Designing a minibinder for SKP1-like protein 1B

The target is SKP1-like protein 1B from Cryptomeria japonica: MAEERNVILLSSDNEQFHVEFEEALQMKYVKNVIKLQGDDKKFIKDSDSDRVLTVTNVSSSIFKKVIEYIRYHLEANKSNKPKEEVKNWDTQFVNVNEQILVNLLMAADFLDVSNLLDLLCQTVADKIKDLSPEQIRERFNIKNDFTPEEEDQIRREIQWAFD

The starting binder has 70 residues: MERIIFYALLRALISPDATEEELKEFDEVLKQMLRENGIDPEEFEKDEELQEDIERIGRRIREAVERSRQ

In silico complex, binder last:
């Protein structure tokens, strides 16, 4: 009875993540798929044990971070952790490089984890809120930081390696 | 690819307030990023699901910017 509540999530790279039912429901995408499973066999079944849902858009490394966020916040709510402690945890959680931040944004949007998506969007907003459009363009234009001379030198060094 | 998506998100969030010239400058940089990564700009724009995700997330970021400025 109580044990039927686990959900197995497969990442795009086929790593399995075992989550509690309560944790799975924090991802509205998963919640909706579970709800439809009663009417739709798309999800069915492999075994009589746990539900398995494949999530094609989220790599295992990003899924691990999404689940980490969900688990922390469920526990923090249950134990009534002080708001300042939770805010500090969130600050550390989003202290990641740009690639991870984008992947988390896309994953949180796809999985529909509203509080995580809000946190990530606020993180981006805080980085750009005092910048003009020109400053945003310049700050996040990752382009060639090299002088024309440096770029030419790098091209000569790389060109023979390319075949 | 993540940098390209991030830049597209920033372009989407500024578009209501940016001038046509500022948007053109963003678009030229985006096209250059795409070409440098071997991605055809027209094929990038044709990915309707990706473009809708970018616009949705960009609007959400813009809403967060507006809240932070109050």
């Amino acid at each position: 009875m109580a044990e039927e509540r686990n959900v197995i999530l497969l990442s795009s790279d086929n790593e399995q993540f075992h989550v509690e039912f309560e944790e799975a429901l924090q991802m509205k995408y998963v919640k909706n798929v579970i709800k439809l499973q009663g009417d739709d066999k798309k999800f069915i079944k492999d075994s009589d044990s746990d539900r398995v849902l494949t999530v094609t858009n989220v790599s295992s490394s990003i899924f691990k971070k999404v689940i980490e966020y969900i688990r922390y916040h469920l526990e923090a709510n249950k134990s009534n952790k002080p708001k300042e402690e939770v805010k500090n945890w969130d600050t550390q959680f989003v202290n990641v490089n740009e690639q991870i931040l984008v992947n988390l944004l896309m994953a949180a949007d796809f999985l529909d984890v509203s509080n995580l998506l809000d946190l990530l969007c606020q993180t981006v907003a805080d980085k750009i809120k005092d910048l003009s459009p020109e400053q945003i363009r310049e700050r996040f234009n990752i382009k060639n930081d090299f002088t024309p001379e440096e770029e030419d030198q790098i091209r000569r060094e790389i060109q023979w390696a390319f075949d | 690819m993540e940098r390209i998506i991030f830049y597209a998100l920033l372009r989407a969030l500024i578009s209501p307030d940016a001038t046509e010239e500022e948007l053109k400058e963003f678009d030229e940089v985006l096209k250059q990023m795409l070409r440098e990564n071997g991605i055809d700009p027209e094929e990038f724009e044709k990915d309707e699901e990706l473009q809708e995700d970018i616009e949705r997330i960009g609007r959400r970021i813009r809403e967060a910017v507006e809240r932070s400025r109050q």

The site is mostly helical, with nonpolar target residues such as Val102, Leu105, Met106, Ile136 and Phe140 among charged ones such as Asp109 and Arg137. The binder meets it with helix 1 (including positions 2–14), helix 2 (22–33) and helix 4 (50–69). Below, residues numbered above 70 are the target's, and all others are the binder's.

Structures and binding effects alike are a prediction model's presumably reasonable guesses, not measurements. Each mutant is made from and compared with the parent, the best design so far.

1. Q: Glu2 hydrogen-bonds to Asn103, Tyr7 touches Arg137 and Phe140, and Glu25 pairs with Arg137. What do E2D, Y7M and E25M do? A: The predicted effect is negative. The binder shifts, Asp2 reaches only Gln99, and Met7 moves to Ile142. Losing the hydrogen bond and salt bridge may contribute.

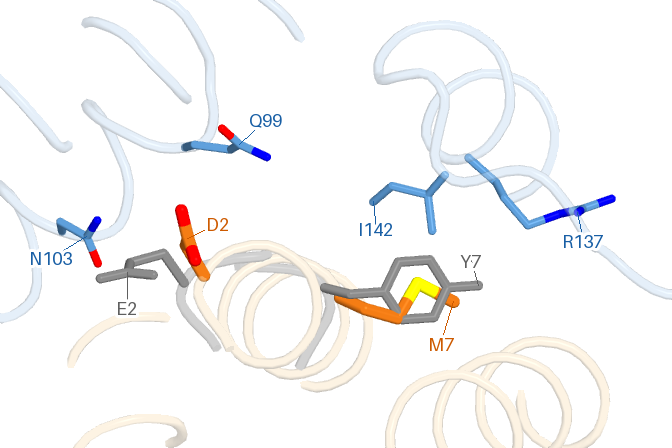
E2D and Y7M near target Gln99, Asn103, Arg137 and Ile142, with old side chains gray, new ones orange and target residues blue. In every panel, a dashed line is a polar contact in that particular model; the text counts only contacts that most of the models share.

2. Q: What about E2R and I57L, where Glu2 contacts Gln99, Val102 and Asn103, and Ile57 rests on Leu105, Met106 and Asp109? A: A much weaker binder is expected. In a shifted pose, Arg2 keeps only Asn103, and Leu57 trades Leu105 and Met106 for Leu117. Either loss of packing could be responsible.

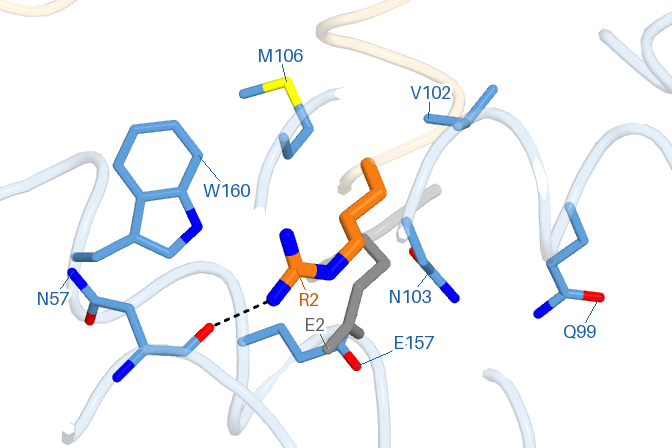
E2R near target Gln99, Val102 and Asn103.

3. Q: Ile14 grazes Pro133 and Ile136, while Val65 meets Ala125, Ile128 and Lys129. How do I14L and V65I fare? A: Predicted binding weakens. Leu14 packs more closely and Ile65 keeps the same partners, but Tyr7 loses Phe140. The contacts offer no clear explanation.

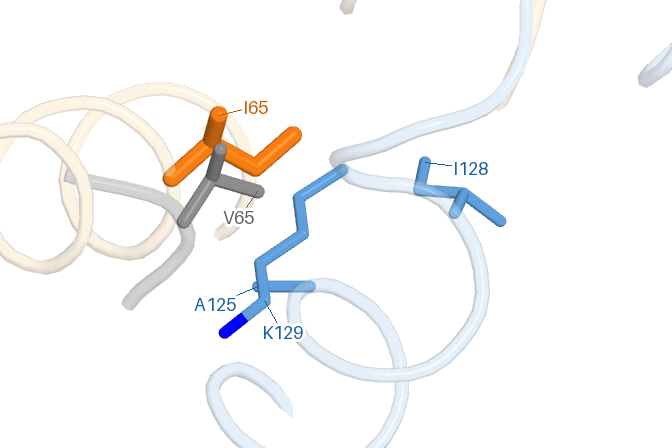
V65I beside target Ala125, Ile128 and Lys129.

4. Q: Arg3 brushes Ile142, and Ile57 covers Leu105, Met106 and Asp109. What follows from R3M and I57E? A: The predicted effect is strongly negative, and the binder cannot be placed reliably. Glutamate probably suits neither the nonpolar patch nor acidic Asp109, though R3M may contribute.

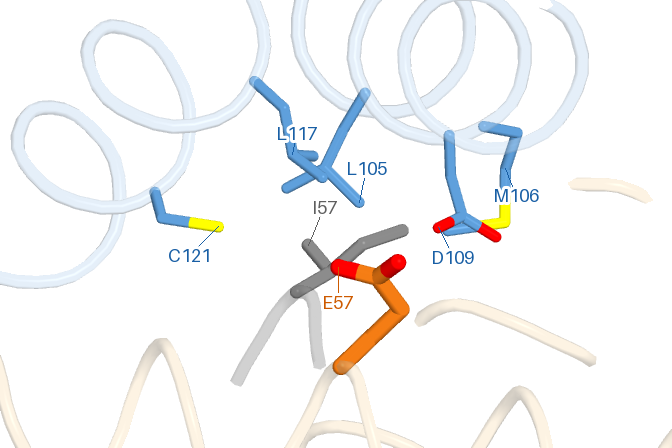
I57E with target Leu105, Met106 and Asp109.

5. Q: Tyr7 lies against Arg137 and Phe140, Glu22 touches Pro133, and Arg69 bonds to the Lys129 backbone. What happens with Y7K, E22P and R69K? A: This mutant is expected to bind far more weakly. Lys7 moves to Phe146 and Lys69 to the Trp160 backbone, suggesting that the original contacts help hold the binder in place.

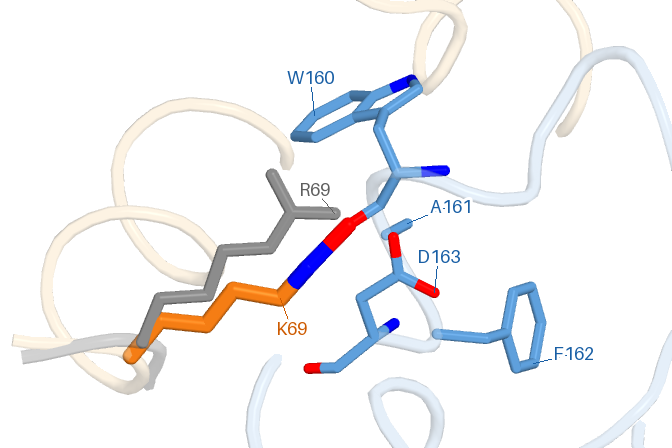
R69K near target Trp160, Ala161 and Asp163.

6. Q: Arg3 skims Ile142, Phe6 sits among Glu98, Val102, Val124 and Phe140, and Glu25 pairs with Arg137. What of R3V, F6W and E25V? A: The predicted effect is negative. Trp6 keeps those neighbors, but the pose shifts and Val25 cannot form the salt bridge. Ring size or lost charge could matter.

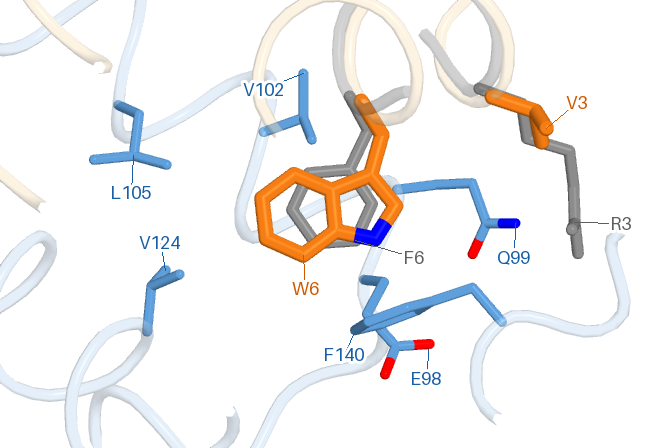
F6W and R3V near target Gln99, Val102, Val124 and Phe140.

7. Q: Leu9 hardly reaches Leu105, and Asp53 lies near Asp109. What do L9M and D53P bring? A: A stronger binder is expected, and this mutant becomes the parent. Met9 packs against Leu105 and Met106, and Pro53 against Met106. Methionine's reach and the removal of repulsion between two acids may both help.

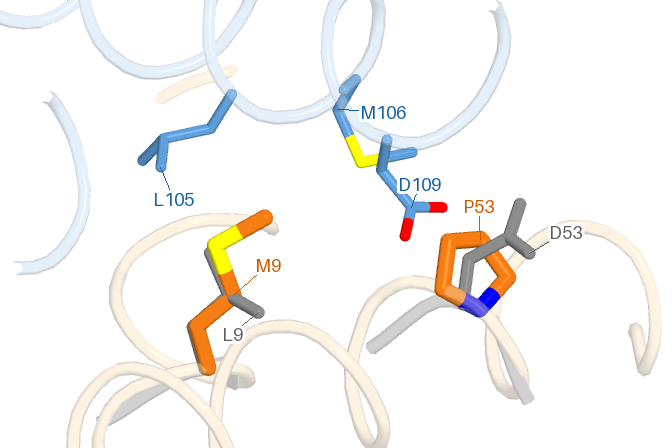
D53P and L9M beside target Leu105, Met106 and Asp109.

8. Q: Phe26 contacts Ile136 and Arg137, and Val29 contacts Arg137 and Asn141. How do F26M and V29Q compare? A: The predicted effect is strongly negative. Both new side chains merely graze Arg137 as the binder shifts. Losing the ring's broad packing surface is a plausible cause.

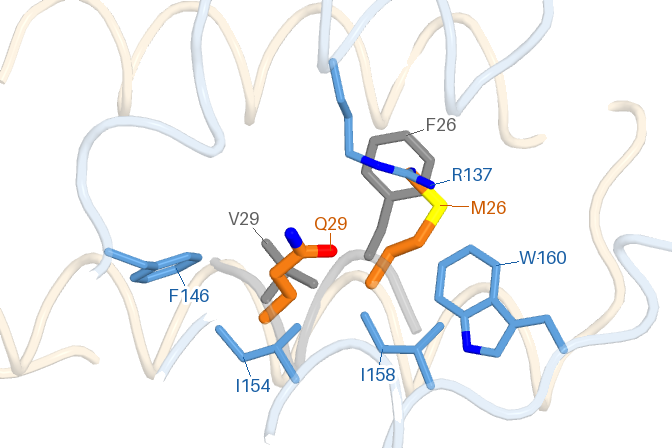
V29Q and F26M with target Arg137 and Phe146.

9. Q: Ile14 skims Pro133 and Ile136, Ile57 covers Leu105, Met106 and Asp109, and Arg60 pairs with Asp118. What comes of I14D, I57L and R60Y? A: Much weaker binding is predicted. Asp14 has no steady partner, Leu57 keeps only Asp109, and Tyr60 only Leu117. Lost packing and the broken salt bridge probably loosen helix 4.

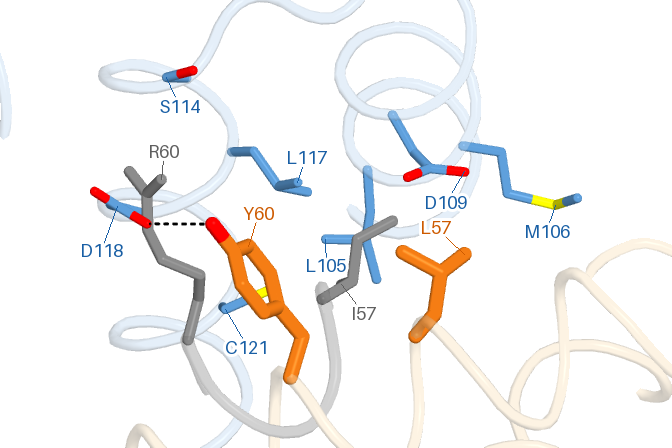
I57L and R60Y near target Asp109, Leu117 and Asp118.

10. Q: Tyr7 and Leu10 both touch Phe140, along with Arg137 and Ile136 respectively. What about Y7R and L10I? A: The predicted effect is sharply negative, with no reliable placement. Arg7 may repel Arg137, and isoleucine's branching may fit poorly.

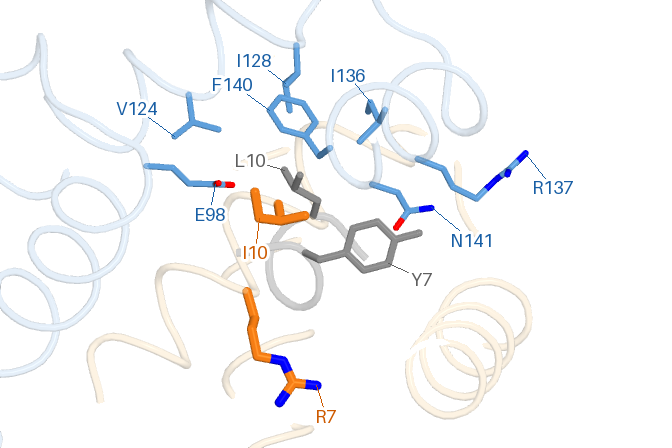
L10I and Y7R overlaid on the parent's pose, near target Ile136, Arg137 and Phe140.

11. Q: Met33 touches Asn141, while Pro53 and Ile57 share Met106. How do M33Y, P53D and I57Y fare? A: The mutant is expected to be a weaker binder. Tyr57 hydrogen-bonds to Asp109, but Tyr33 makes only glancing contacts and positions 53 and 57 both leave Met106. The lost packing seems to outweigh the new bond.

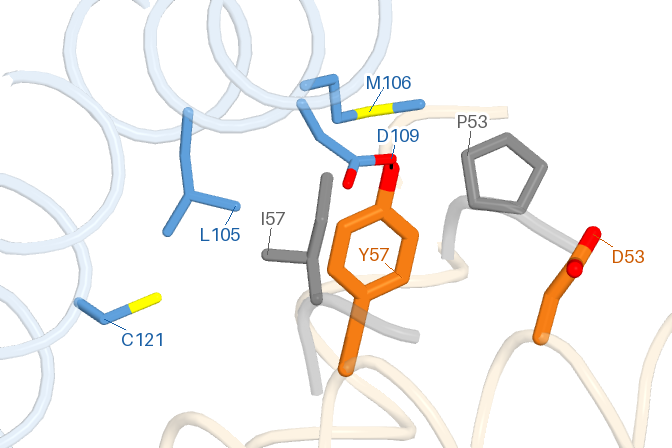
I57Y and P53D near target Leu105, Met106 and Asp109.

12. Q: Met9 rests on Leu105 and Met106, and Phe26 on Ile136 and Arg137. What do M9L and F26L do? A: Their predicted effect is strongly negative. Leu9 scarcely reaches Leu105, and Leu26 loses Ile136. Leucine may be too short at both positions.

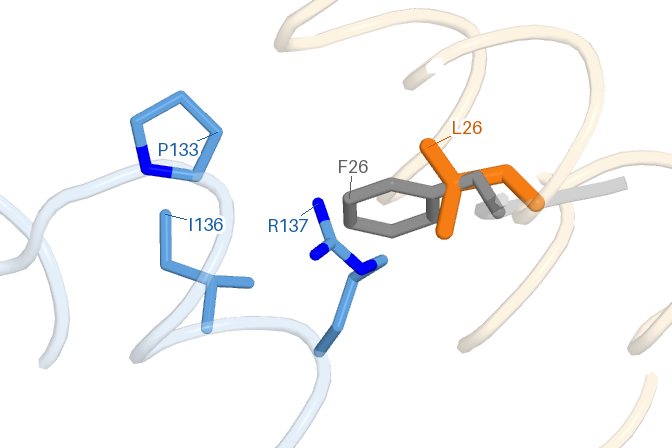
F26L beside target Pro133, Ile136 and Arg137.

13. Q: Glu2 bonds to Asn103, Arg3 now pairs with Glu98, and Leu10 meets Ile136 and Phe140. What follows from E2R, R3I and L10K? A: A far weaker binder is expected. The pose changes, pairing Arg2 with Asp145 and setting Ile3 on Phe146. Lys10 has no steady contact, perhaps because burying its charge is costly.

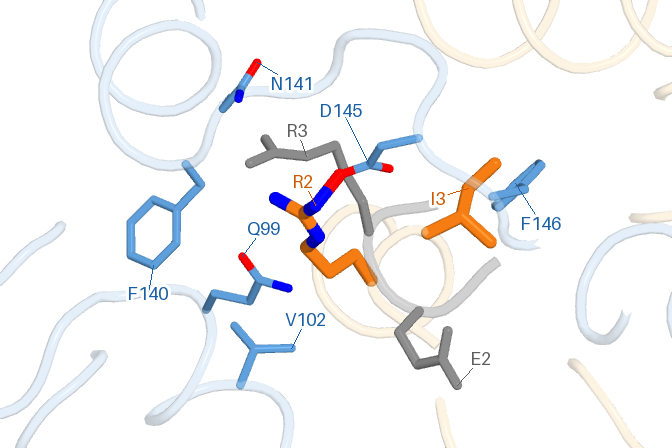
E2R and R3I near target Gln99, Asp145 and Phe146.

14. Q: Arg3 pairs with Glu98, Leu50 brushes Met106, and Arg69 bonds to the Lys129 backbone. What of R3P, L50I and R69E? A: The predicted effect is very negative. Pro3 and Ile50 lack steady contacts, and Glu69 only grazes Lys129. Losing both arginine interactions is a likely reason.

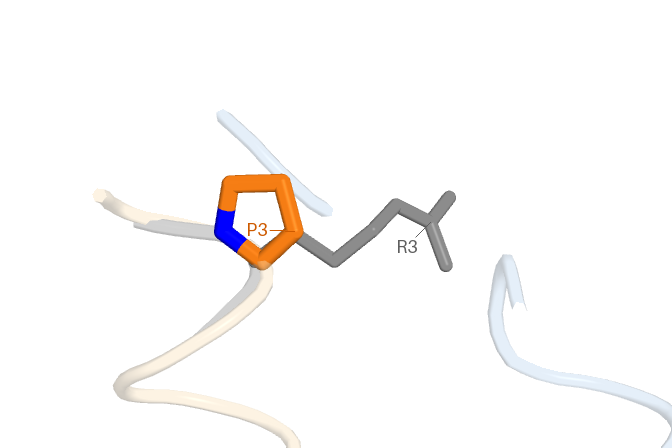
R3P, with no target residue near enough to draw.

15. Q: Ile5 touches Val102, Glu25 pairs with Arg137, and Arg69 bonds to Lys129. What happens with I5V, E25R and R69T? A: Binding is predicted to be much weaker. Val5 adds Leu105 and Met106 in a shifted pose, but the salt bridge and hydrogen bond disappear. Arg137 probably repels Arg25.

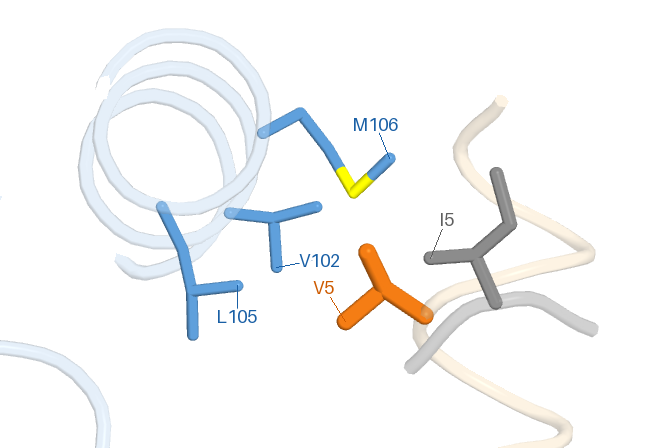
I5V beside target Val102, Leu105 and Met106.

16. Q: Met33 meets Asn141, Arg67 skims Gln122, and Arg69 bonds to Lys129. How do M33Q, R67Y and R69V compare? A: The predicted effect is negative. Gln33 hydrogen-bonds to the Ile142 backbone, while Tyr67 and Val69 have no steady partners. The gain apparently falls short of the losses.

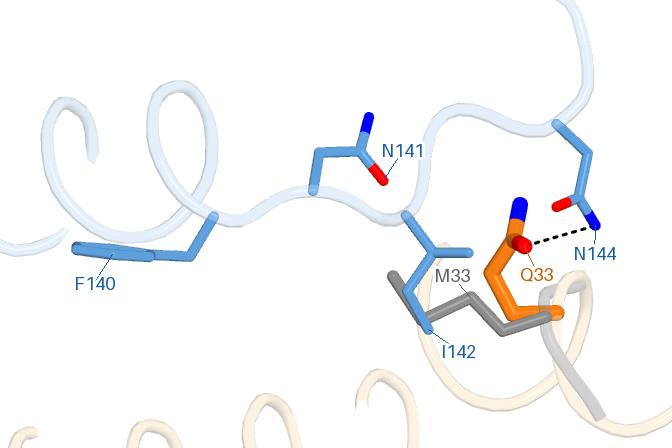
M33Q near target Asn141 and Ile142.

17. Q: Glu2 bonds to Asn103, Glu25 pairs with Arg137, and Arg56 with Asp109. What do E2R, E25D and R56K bring? A: This is expected to be a much weaker binder. Lys56 keeps its salt bridge, but Arg2 loses the hydrogen bond and Asp25 hardly reaches Arg137. Length may matter alongside charge at position 25.

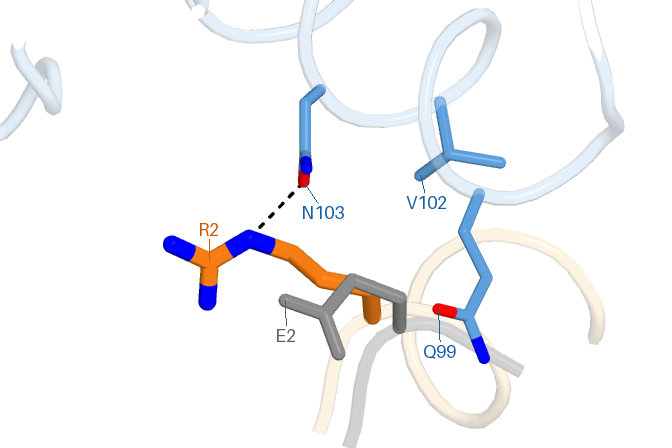
E2R beside target Gln99, Val102 and Asn103.

18. Q: Ala8 has no steady contact, Ile14 grazes Pro133 and Ile136, and Val29 touches Arg137 and Asn141. What about A8R, I14V and V29Q? A: The predicted effect is positive, making this the parent. Arg8 and Val14 make little or no contact, but Gln29 hydrogen-bonds to the Arg137 backbone. Arg3 also bonds to the Arg139 backbone and joins Met33 against Phe140. Given mutant 8, glutamine may help only with Phe26 present, though no mutant isolates it.

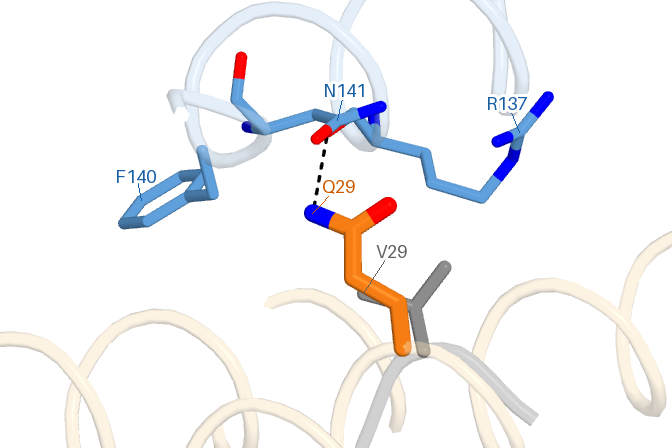
V29Q near target Arg137, Phe140 and Asn141.

19. Q: Arg3, Phe6 and Tyr7 all touch Phe140, and Arg3 pairs with Glu98. What comes of R3Q, F6I and Y7D? A: Far weaker binding is expected. Gln3 bonds to Gln99, Ile6 touches Gln99 and Val102, and Asp7 has no steady partner. Removing both rings probably strips important packing from Phe140.

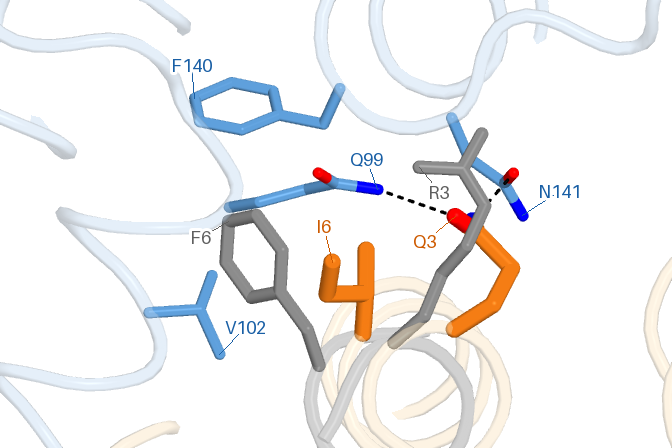
R3Q and F6I near target Gln99, Val102, Phe140 and Asn141.

The best design is mutant 18, which carries A8R, L9M, I14V, V29Q and D53P. Its interface is modelled with confidence, and it is expected to be a much stronger binder than the starting design.

Its sequence is: MERIIFYRMLRALVSPDATEEELKEFDEQLKQMLRENGIDPEEFEKDEELQEPIERIGRRIREAVERSRQ

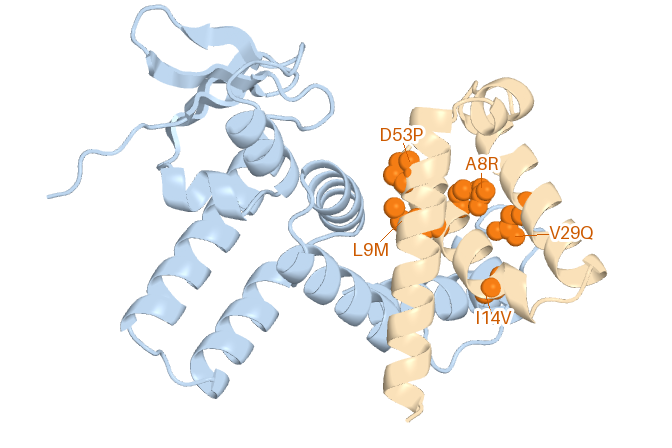
The final complex, with the target pale blue, the binder pale orange and side chains that differ from the start as orange spheres.

What does this target want from a binder? The predictions favor a nonpolar center: aromatic Phe6 and Tyr7 against Phe140, Leu10 and Phe26 against Ile136, and Met9, Pro53 and Ile57 over the Leu105 and Met106 patch. Around it they favor long, complementary charges, with Arg3 facing Glu98, Glu25 facing Arg137, Arg56 facing Asp109 and Arg60 facing Asp118. Hydrogen bonds from Glu2 to Asn103, and from Gln29 and Arg69 to the target's backbone, complete the interface.

Because the mutations come in groups, preferences at single positions remain inferences. With that caution, the predictions favor keeping charge out of positions 7, 10 and 57, and avoiding an acid at 53, arginine at 2, and smaller side chains at 6, 25, 26 and 69.